# Variants of a minibinder against a Pyrobaculum metallopeptidase domain-containing protein

The target is a metallopeptidase domain-containing protein from an unclassified Pyrobaculum.

Target sequence: MEKIERILERYKIYIGVKDVKLVVRPYKTRDAFSDLTNRVIYLNEYLIDDEEVVEYLILRELIHIRLHMYPPMRYTGGLSYAEKFENTLYFLIPKEKVEEIREKMVKKLIEANRRLQ

Starting binder sequence: SRLEQRIRLGRFVHDHVPVAADTAEEALEDFREVLRRAYEELGVDRIEFPGYGPLDAEEIARRVREAAEARGITDAEQARLAAYGVLEDLAEND

In silico complex, binder last:
Amino acid sequence: MEKIERILERYKIYIGVKDVKLVVRPYKTRDAFSDLTNRVIYLNEYLIDDEEVVEYLILRELIHIRLHMYPPMRYTGGLSYAEKFENTLYFLIPKEKVEEIREKMVKKLIEANRRLQ
Amino acid sequence: SRLEQRIRLGRFVHDHVPVAADTAEEALEDFREVLRRAYEELGVDRIEFPGYGPLDAEEIARRVREAAEARGITDAEQARLAAYGVLEDLAEND
């Protein structure tokens, strides 16, 4: 818990968002999600033992919170939501690494579900 | 494996649902489209959900819309959160 909070604080500063809270809950199929209005990140309890996965999930959700606060304006000709999200994510974690983390995450969730049965 | 398919579906949805919708209707339609893309990407017609049998993307989208309507949800963010909740509830055995 304290380690995860330090990860959150580091990336909050880097992404440029404030007043973000973190809640850990057990989920069967969700890895993480956010309440964007209240800026609450919900992390899957079964994934928090892997720092790399936690960093990815916190980063992913912080980018969503950032884009919710400052959404792409359609009339300016700027980057789309998807383009801004991917540019930020892949700048911080190379795409190949993101794919590795995603596969590891699937394996971890499968294993967690086996233990619940 | 069916468990793996459900997990990959959830992850695809959480990775791809845009959070910029202005209305509940837009959020529900965004979610429906992402579900369709997820099934296409996974190369499957149906995914087995315990207690519900095999479901395609449209059947999940219908369940999400029905849940949002039953709860009187008109806010885009609340609709998205409800959609995520329906996916998790489908993973539960009823």

All structures and binding outcomes here are computer predictions, and none has been measured.

1. What does I7W do in the binder's first helix? It is expected to reduce affinity, so the starting design remains the running best. Isoleucine rests against a hydrophobic patch formed by the target's V106, L109 and I110. With tryptophan, the binder cannot be placed reliably, so its contacts are unknown, though the ring may be too bulky for this spot.

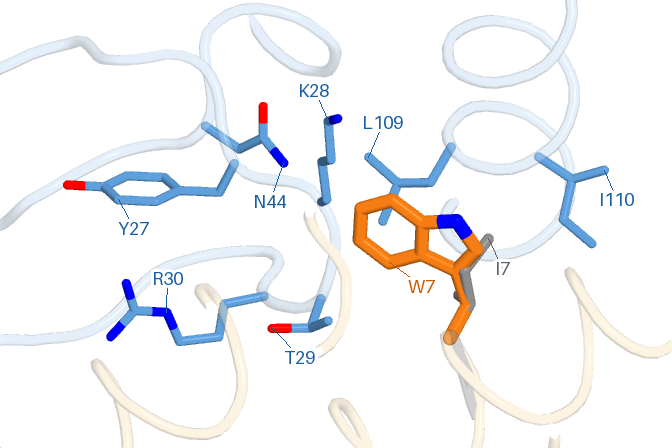
I7W is shown near target T29, L109 and I110, with the old side chain gray, the new one orange and target residues blue. The close-ups each come from a single predicted structure, whose polar contacts are dashed; a bond that most other predictions lack is treated as absent in the text.

2. How does V19R, in a binder loop, fare? It brings a large predicted gain and is carried forward. Arginine lies against the same target residues as valine: L36, H64 and Y81. Its longer side chain may cover them better, but the contacts alone do not explain the size of the gain, especially as binder H14 and D15 give up some interactions.

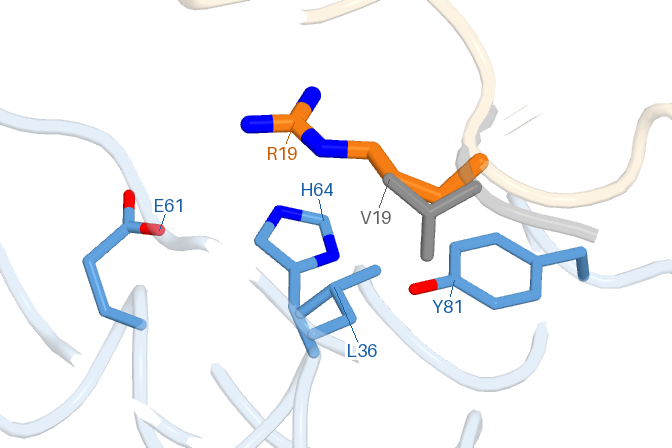
V19R is shown with target L36, E61, H64 and Y81.

3. What follows from R6Y in the first helix? The variant is predicted to bind better and becomes the running best. Both side chains only graze target T29. Nearby, binder L3 gains contact with target K28, and binder I7 trades target I110 for T29, so the benefit may come indirectly from how the helix sits.

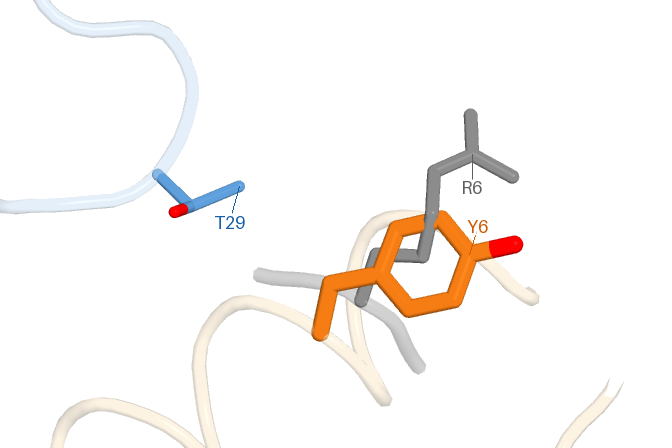
R6Y is shown beside target T29.

4. What about G85D+D94S, in the fourth helix and at the binder's tail? The pair is expected to enhance affinity, and both changes are kept. Glycine hardly reaches target R30, whereas aspartate forms a salt bridge with its positive side chain. Position 94 makes no lasting target contact in either form. The bridge is a plausible contributor, but neither change is tested alone.

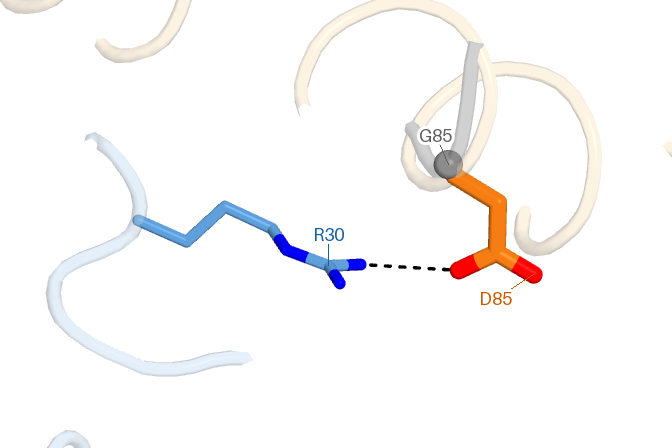
G85D is shown beside target R30.

5. What happens when R19V puts valine back in the loop? The result is a large predicted loss, and arginine stays. In the running best, R19 hydrogen-bonds to target H64 while lying against L36, H64 and Y81. Valine touches all of these and target H68 too, but its side chain cannot hydrogen-bond. This suggests that the site rewards reach and a polar tip as well as nonpolar contact.

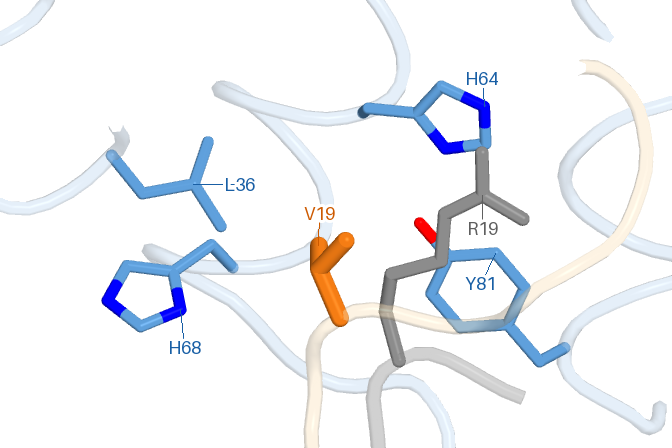
R19V is shown with target L36, H64, H68 and Y81.

6. How does E88A in the fourth helix compare? Predicted binding is about the same, and the change is not kept. Glutamate forms a salt bridge with target R30 and hydrogen bonds to the K28 and T29 backbone and the T29 side chain. Alanine merely touches R30. Binder E92, however, takes over those hydrogen bonds, which may offset their loss.

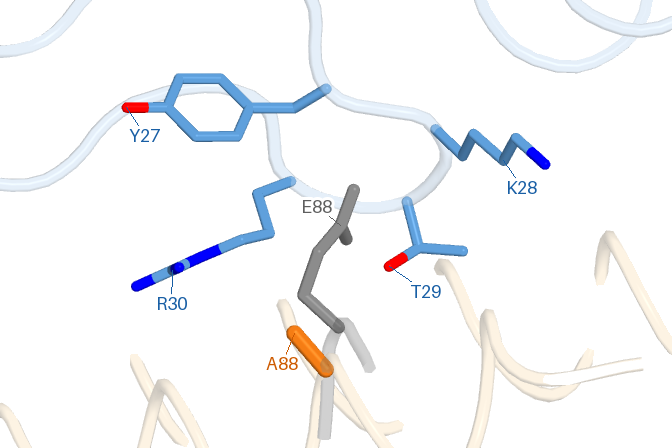
E88A is shown with target Y27, K28, T29 and R30.

7. What does E88D do at the same position? It is predicted to bind worse, so glutamate remains. The shorter aspartate retains the salt bridge to target R30 and the hydrogen bond to the T29 side chain, but misses the K28 and T29 backbone. Unlike with alanine, binder E92 is not seen stepping in. Together, the two trials suggest that holding this loop's backbone matters more than having a negative charge at 88.

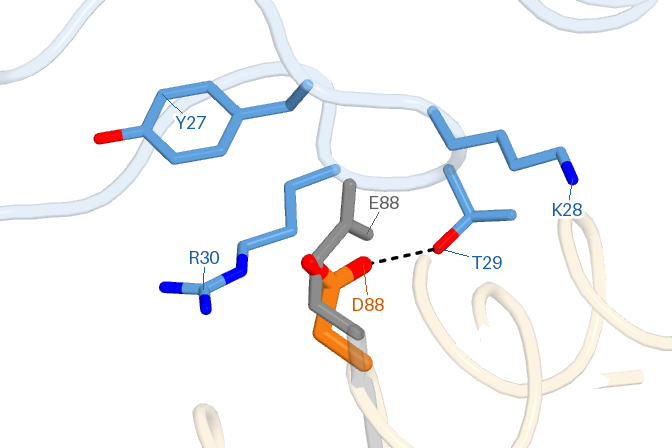
E88D is shown with target Y27, K28, T29 and R30.

8. What comes of reversing a charge in the fourth helix with R80E? Predicted affinity falls sharply, and the running best stands. Arginine donates a hydrogen bond to the backbone of target S34, in a strand. Glutamate cannot donate that bond and finds no stable contact with the target. Binder R19 bonds to S34 instead, apparently without making up the difference.

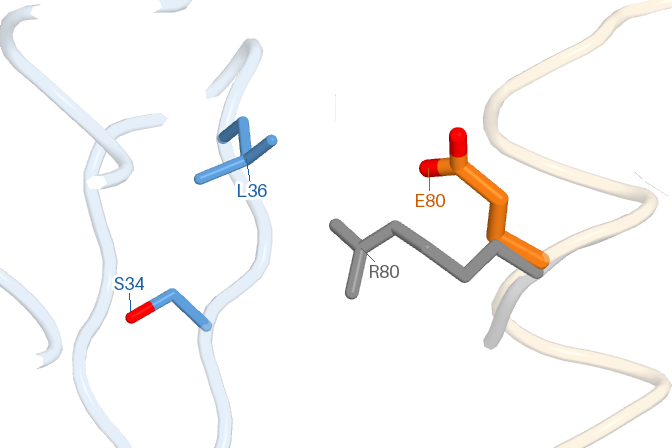
R80E is shown with target S34 and L36.

9. How does E77D, also in the fourth helix, fare? Predicted affinity is essentially unchanged, so E77 stays. Glutamate hydrogen-bonds to the backbone of target L36 and touches L36 and H68. Aspartate keeps the L36 interactions and adds hydrogen bonds to target T37, but leaves H68 and sits near the negative D35. These effects may cancel.

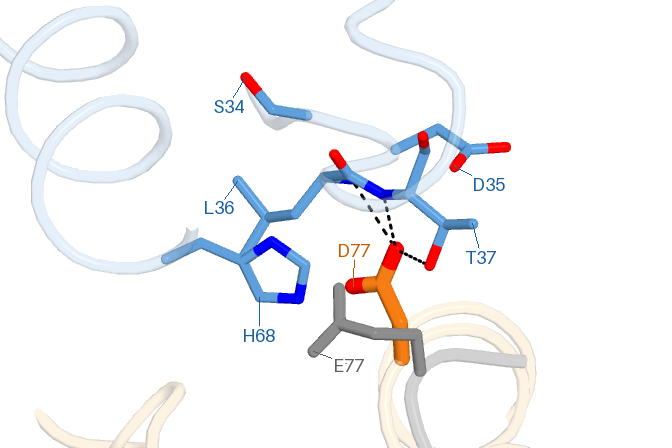
E77D is shown with target D35, L36, T37 and H68.

10. What if E77N removes the charge there? The variant is predicted to bind about as well and is not carried forward. Asparagine hydrogen-bonds to target D35 and T37 while preserving the contact with L36 and the bond to its backbone. All three residues tried at 77 share this hold on L36, which may be why they perform alike.

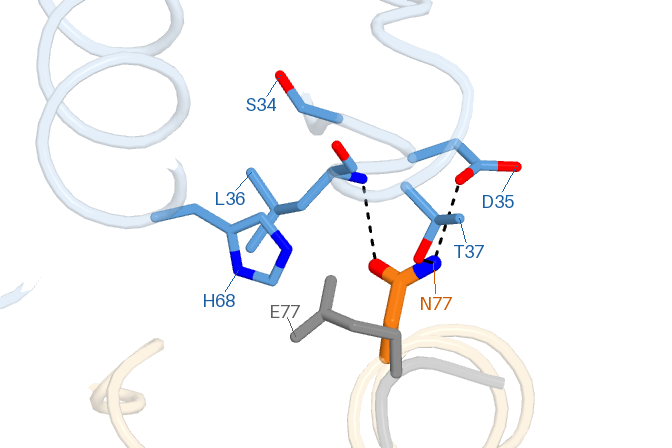
E77N is shown with target D35, L36, T37 and H68.

11. What does R80W do by placing an aromatic ring in the fourth helix? It is expected to reduce affinity greatly, and arginine is retained. Tryptophan loses the bond to the target's S34 backbone and makes no lasting contact of its own. Binder R19 also loses its bond to target H64, and binder L81 leaves target F33. Since glutamate fares poorly too, arginine's long, flexible hydrogen-bond donor seems important here.

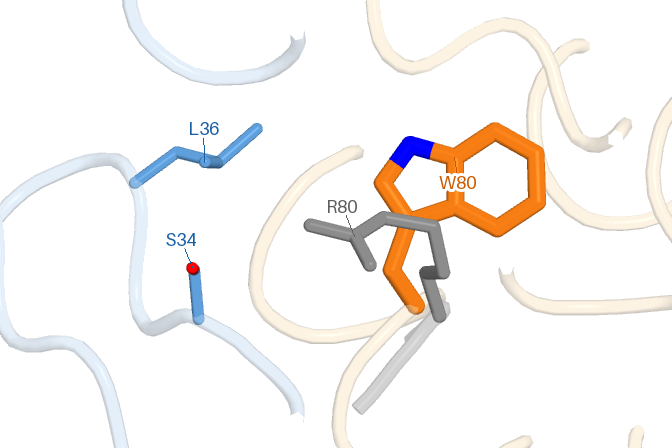
R80W is shown with target S34 and L36.

12. How does I7R in the first helix compare? It gives a large predicted loss and is set aside. In the running best, isoleucine nestles among target T29, V106 and L109. The arginine variant has no dependable modelled arrangement, so its contacts cannot be read. One possible cost is burying a charge against a mostly nonpolar surface.

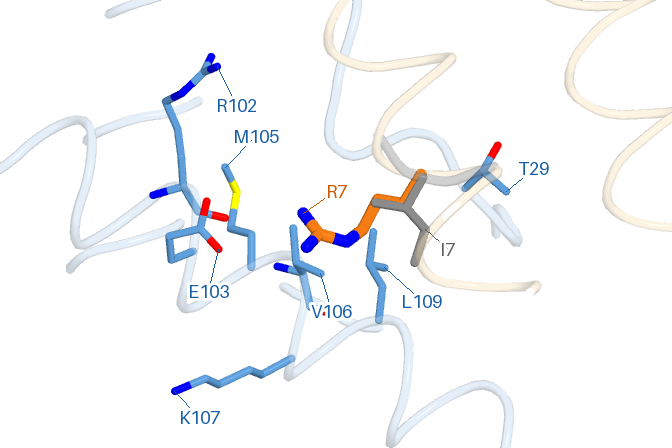
I7R is laid onto the earlier design's pose, near target T29, R102, V106 and L109.

13. What follows from L3A, near the start of the first helix? The variant is predicted to bind worse, so leucine stays. Leucine spans target K28, I110 and N113, while alanine reaches only N113. Binder E4 and I7 lose contacts as well, suggesting that the larger hydrophobic side chain helps seat this end of the helix.

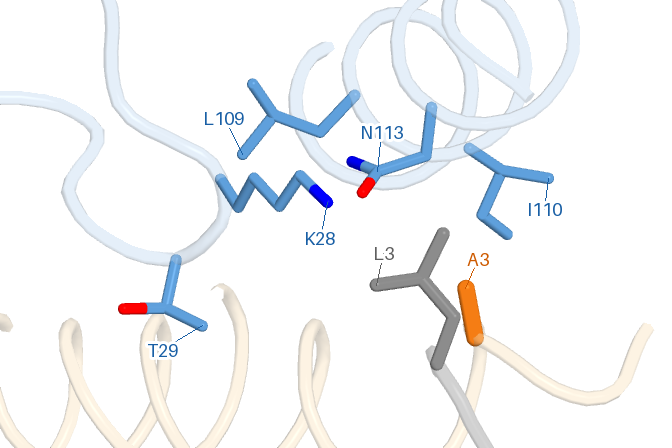
L3A is shown with target K28, I110 and N113.

14. What happens when I7A+L81F alters the first and fourth helices together? Predicted binding is far worse, and neither change is kept. Alanine retains target L109 but loses T29 and V106. Phenylalanine keeps leucine's contacts with target F33 and D35 and adds S34. Thinner packing at 7 could contribute, as could the extra bulk at 81, but this trial cannot separate them.

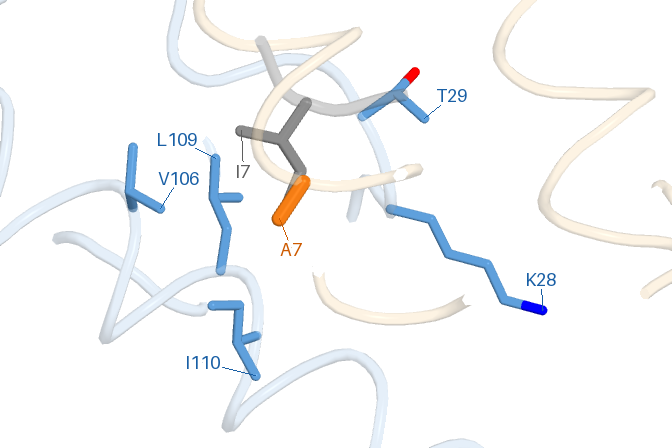
I7A is shown with target T29, V106 and L109.

15. What about I7L, which keeps the side chain's size but moves its branch? It is expected to reduce affinity, and isoleucine remains. Leucine touches the same target residues, T29, V106 and L109. However, binder E4 loses contact with target V106 and I110, and binder R8 loses its salt bridge to target E103. The shape at 7 may therefore influence how its neighbors meet the target.

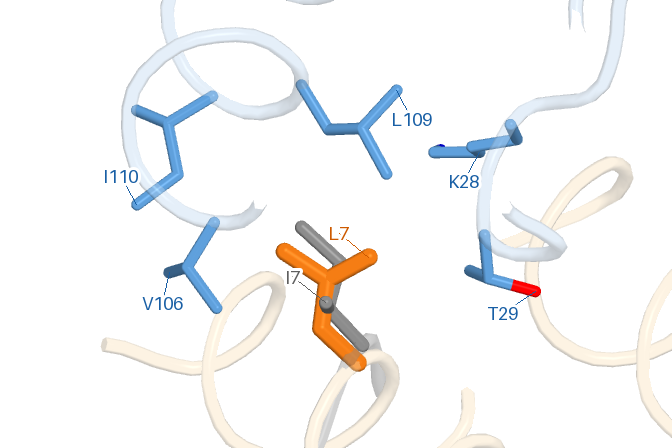
I7L is shown with target T29, V106 and L109.

16. What does A20G do in the loop beside binder R19? It yields a predicted gain and joins the running best. Neither alanine nor glycine holds a steady target contact here. Elsewhere, binder H14 gains contact with target R60 and a hydrogen bond to E61, while binder I7 and R8 lose contact with target V106. Glycine's flexibility may let the binder settle differently, though the contacts do not establish this.

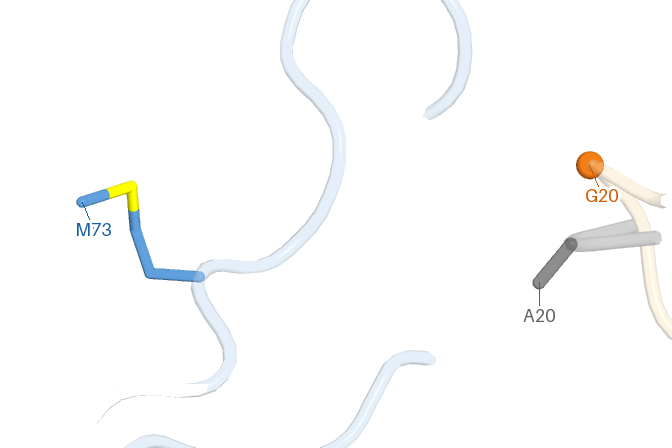
A20G is shown with target M73.

The best design overall carries R6Y+V19R+A20G+G85D+D94S. It is predicted to bind far better than the starting design, and its interface is modelled with confidence.

Final binder sequence: SRLEQYIRLGRFVHDHVPRGADTAEEALEDFREVLRRAYEELGVDRIEFPGYGPLDAEEIARRVREAAEARGITDAEQARLAAYDVLEDLAENS

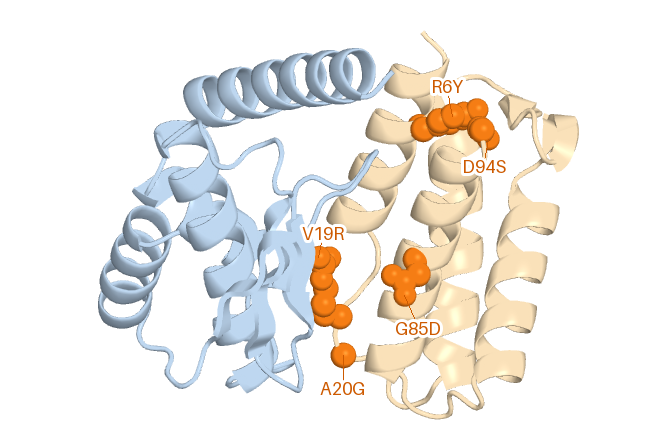
The final complex is shown with the target pale blue, the binder pale orange and the side chains that differ from the start as orange spheres.

What does this target want from a binder? Against the target helix bearing L109, I110 and N113, the predictions favor hydrophobic side chains of a particular size and shape: leucine at binder position 3 and isoleucine at 7. They strongly favor arginine at 19, lying against target L36, H64 and Y81, and arginine at 80, reaching the target's S34 backbone. At the target's K28 to R30 loop, they favor a side chain long enough to bond to the backbone, as binder E88 does. Aspartate at 85, facing target R30, is favored in combination with serine at 94. Tyrosine at 6 and glycine at 20 appear to help indirectly, while position 77 accepts glutamate, aspartate or asparagine.

The predictions argue against tryptophan, arginine or even leucine at 7, alanine at 3, valine at 19, glutamate or tryptophan at 80, aspartate at 88, and the pair I7A+L81F.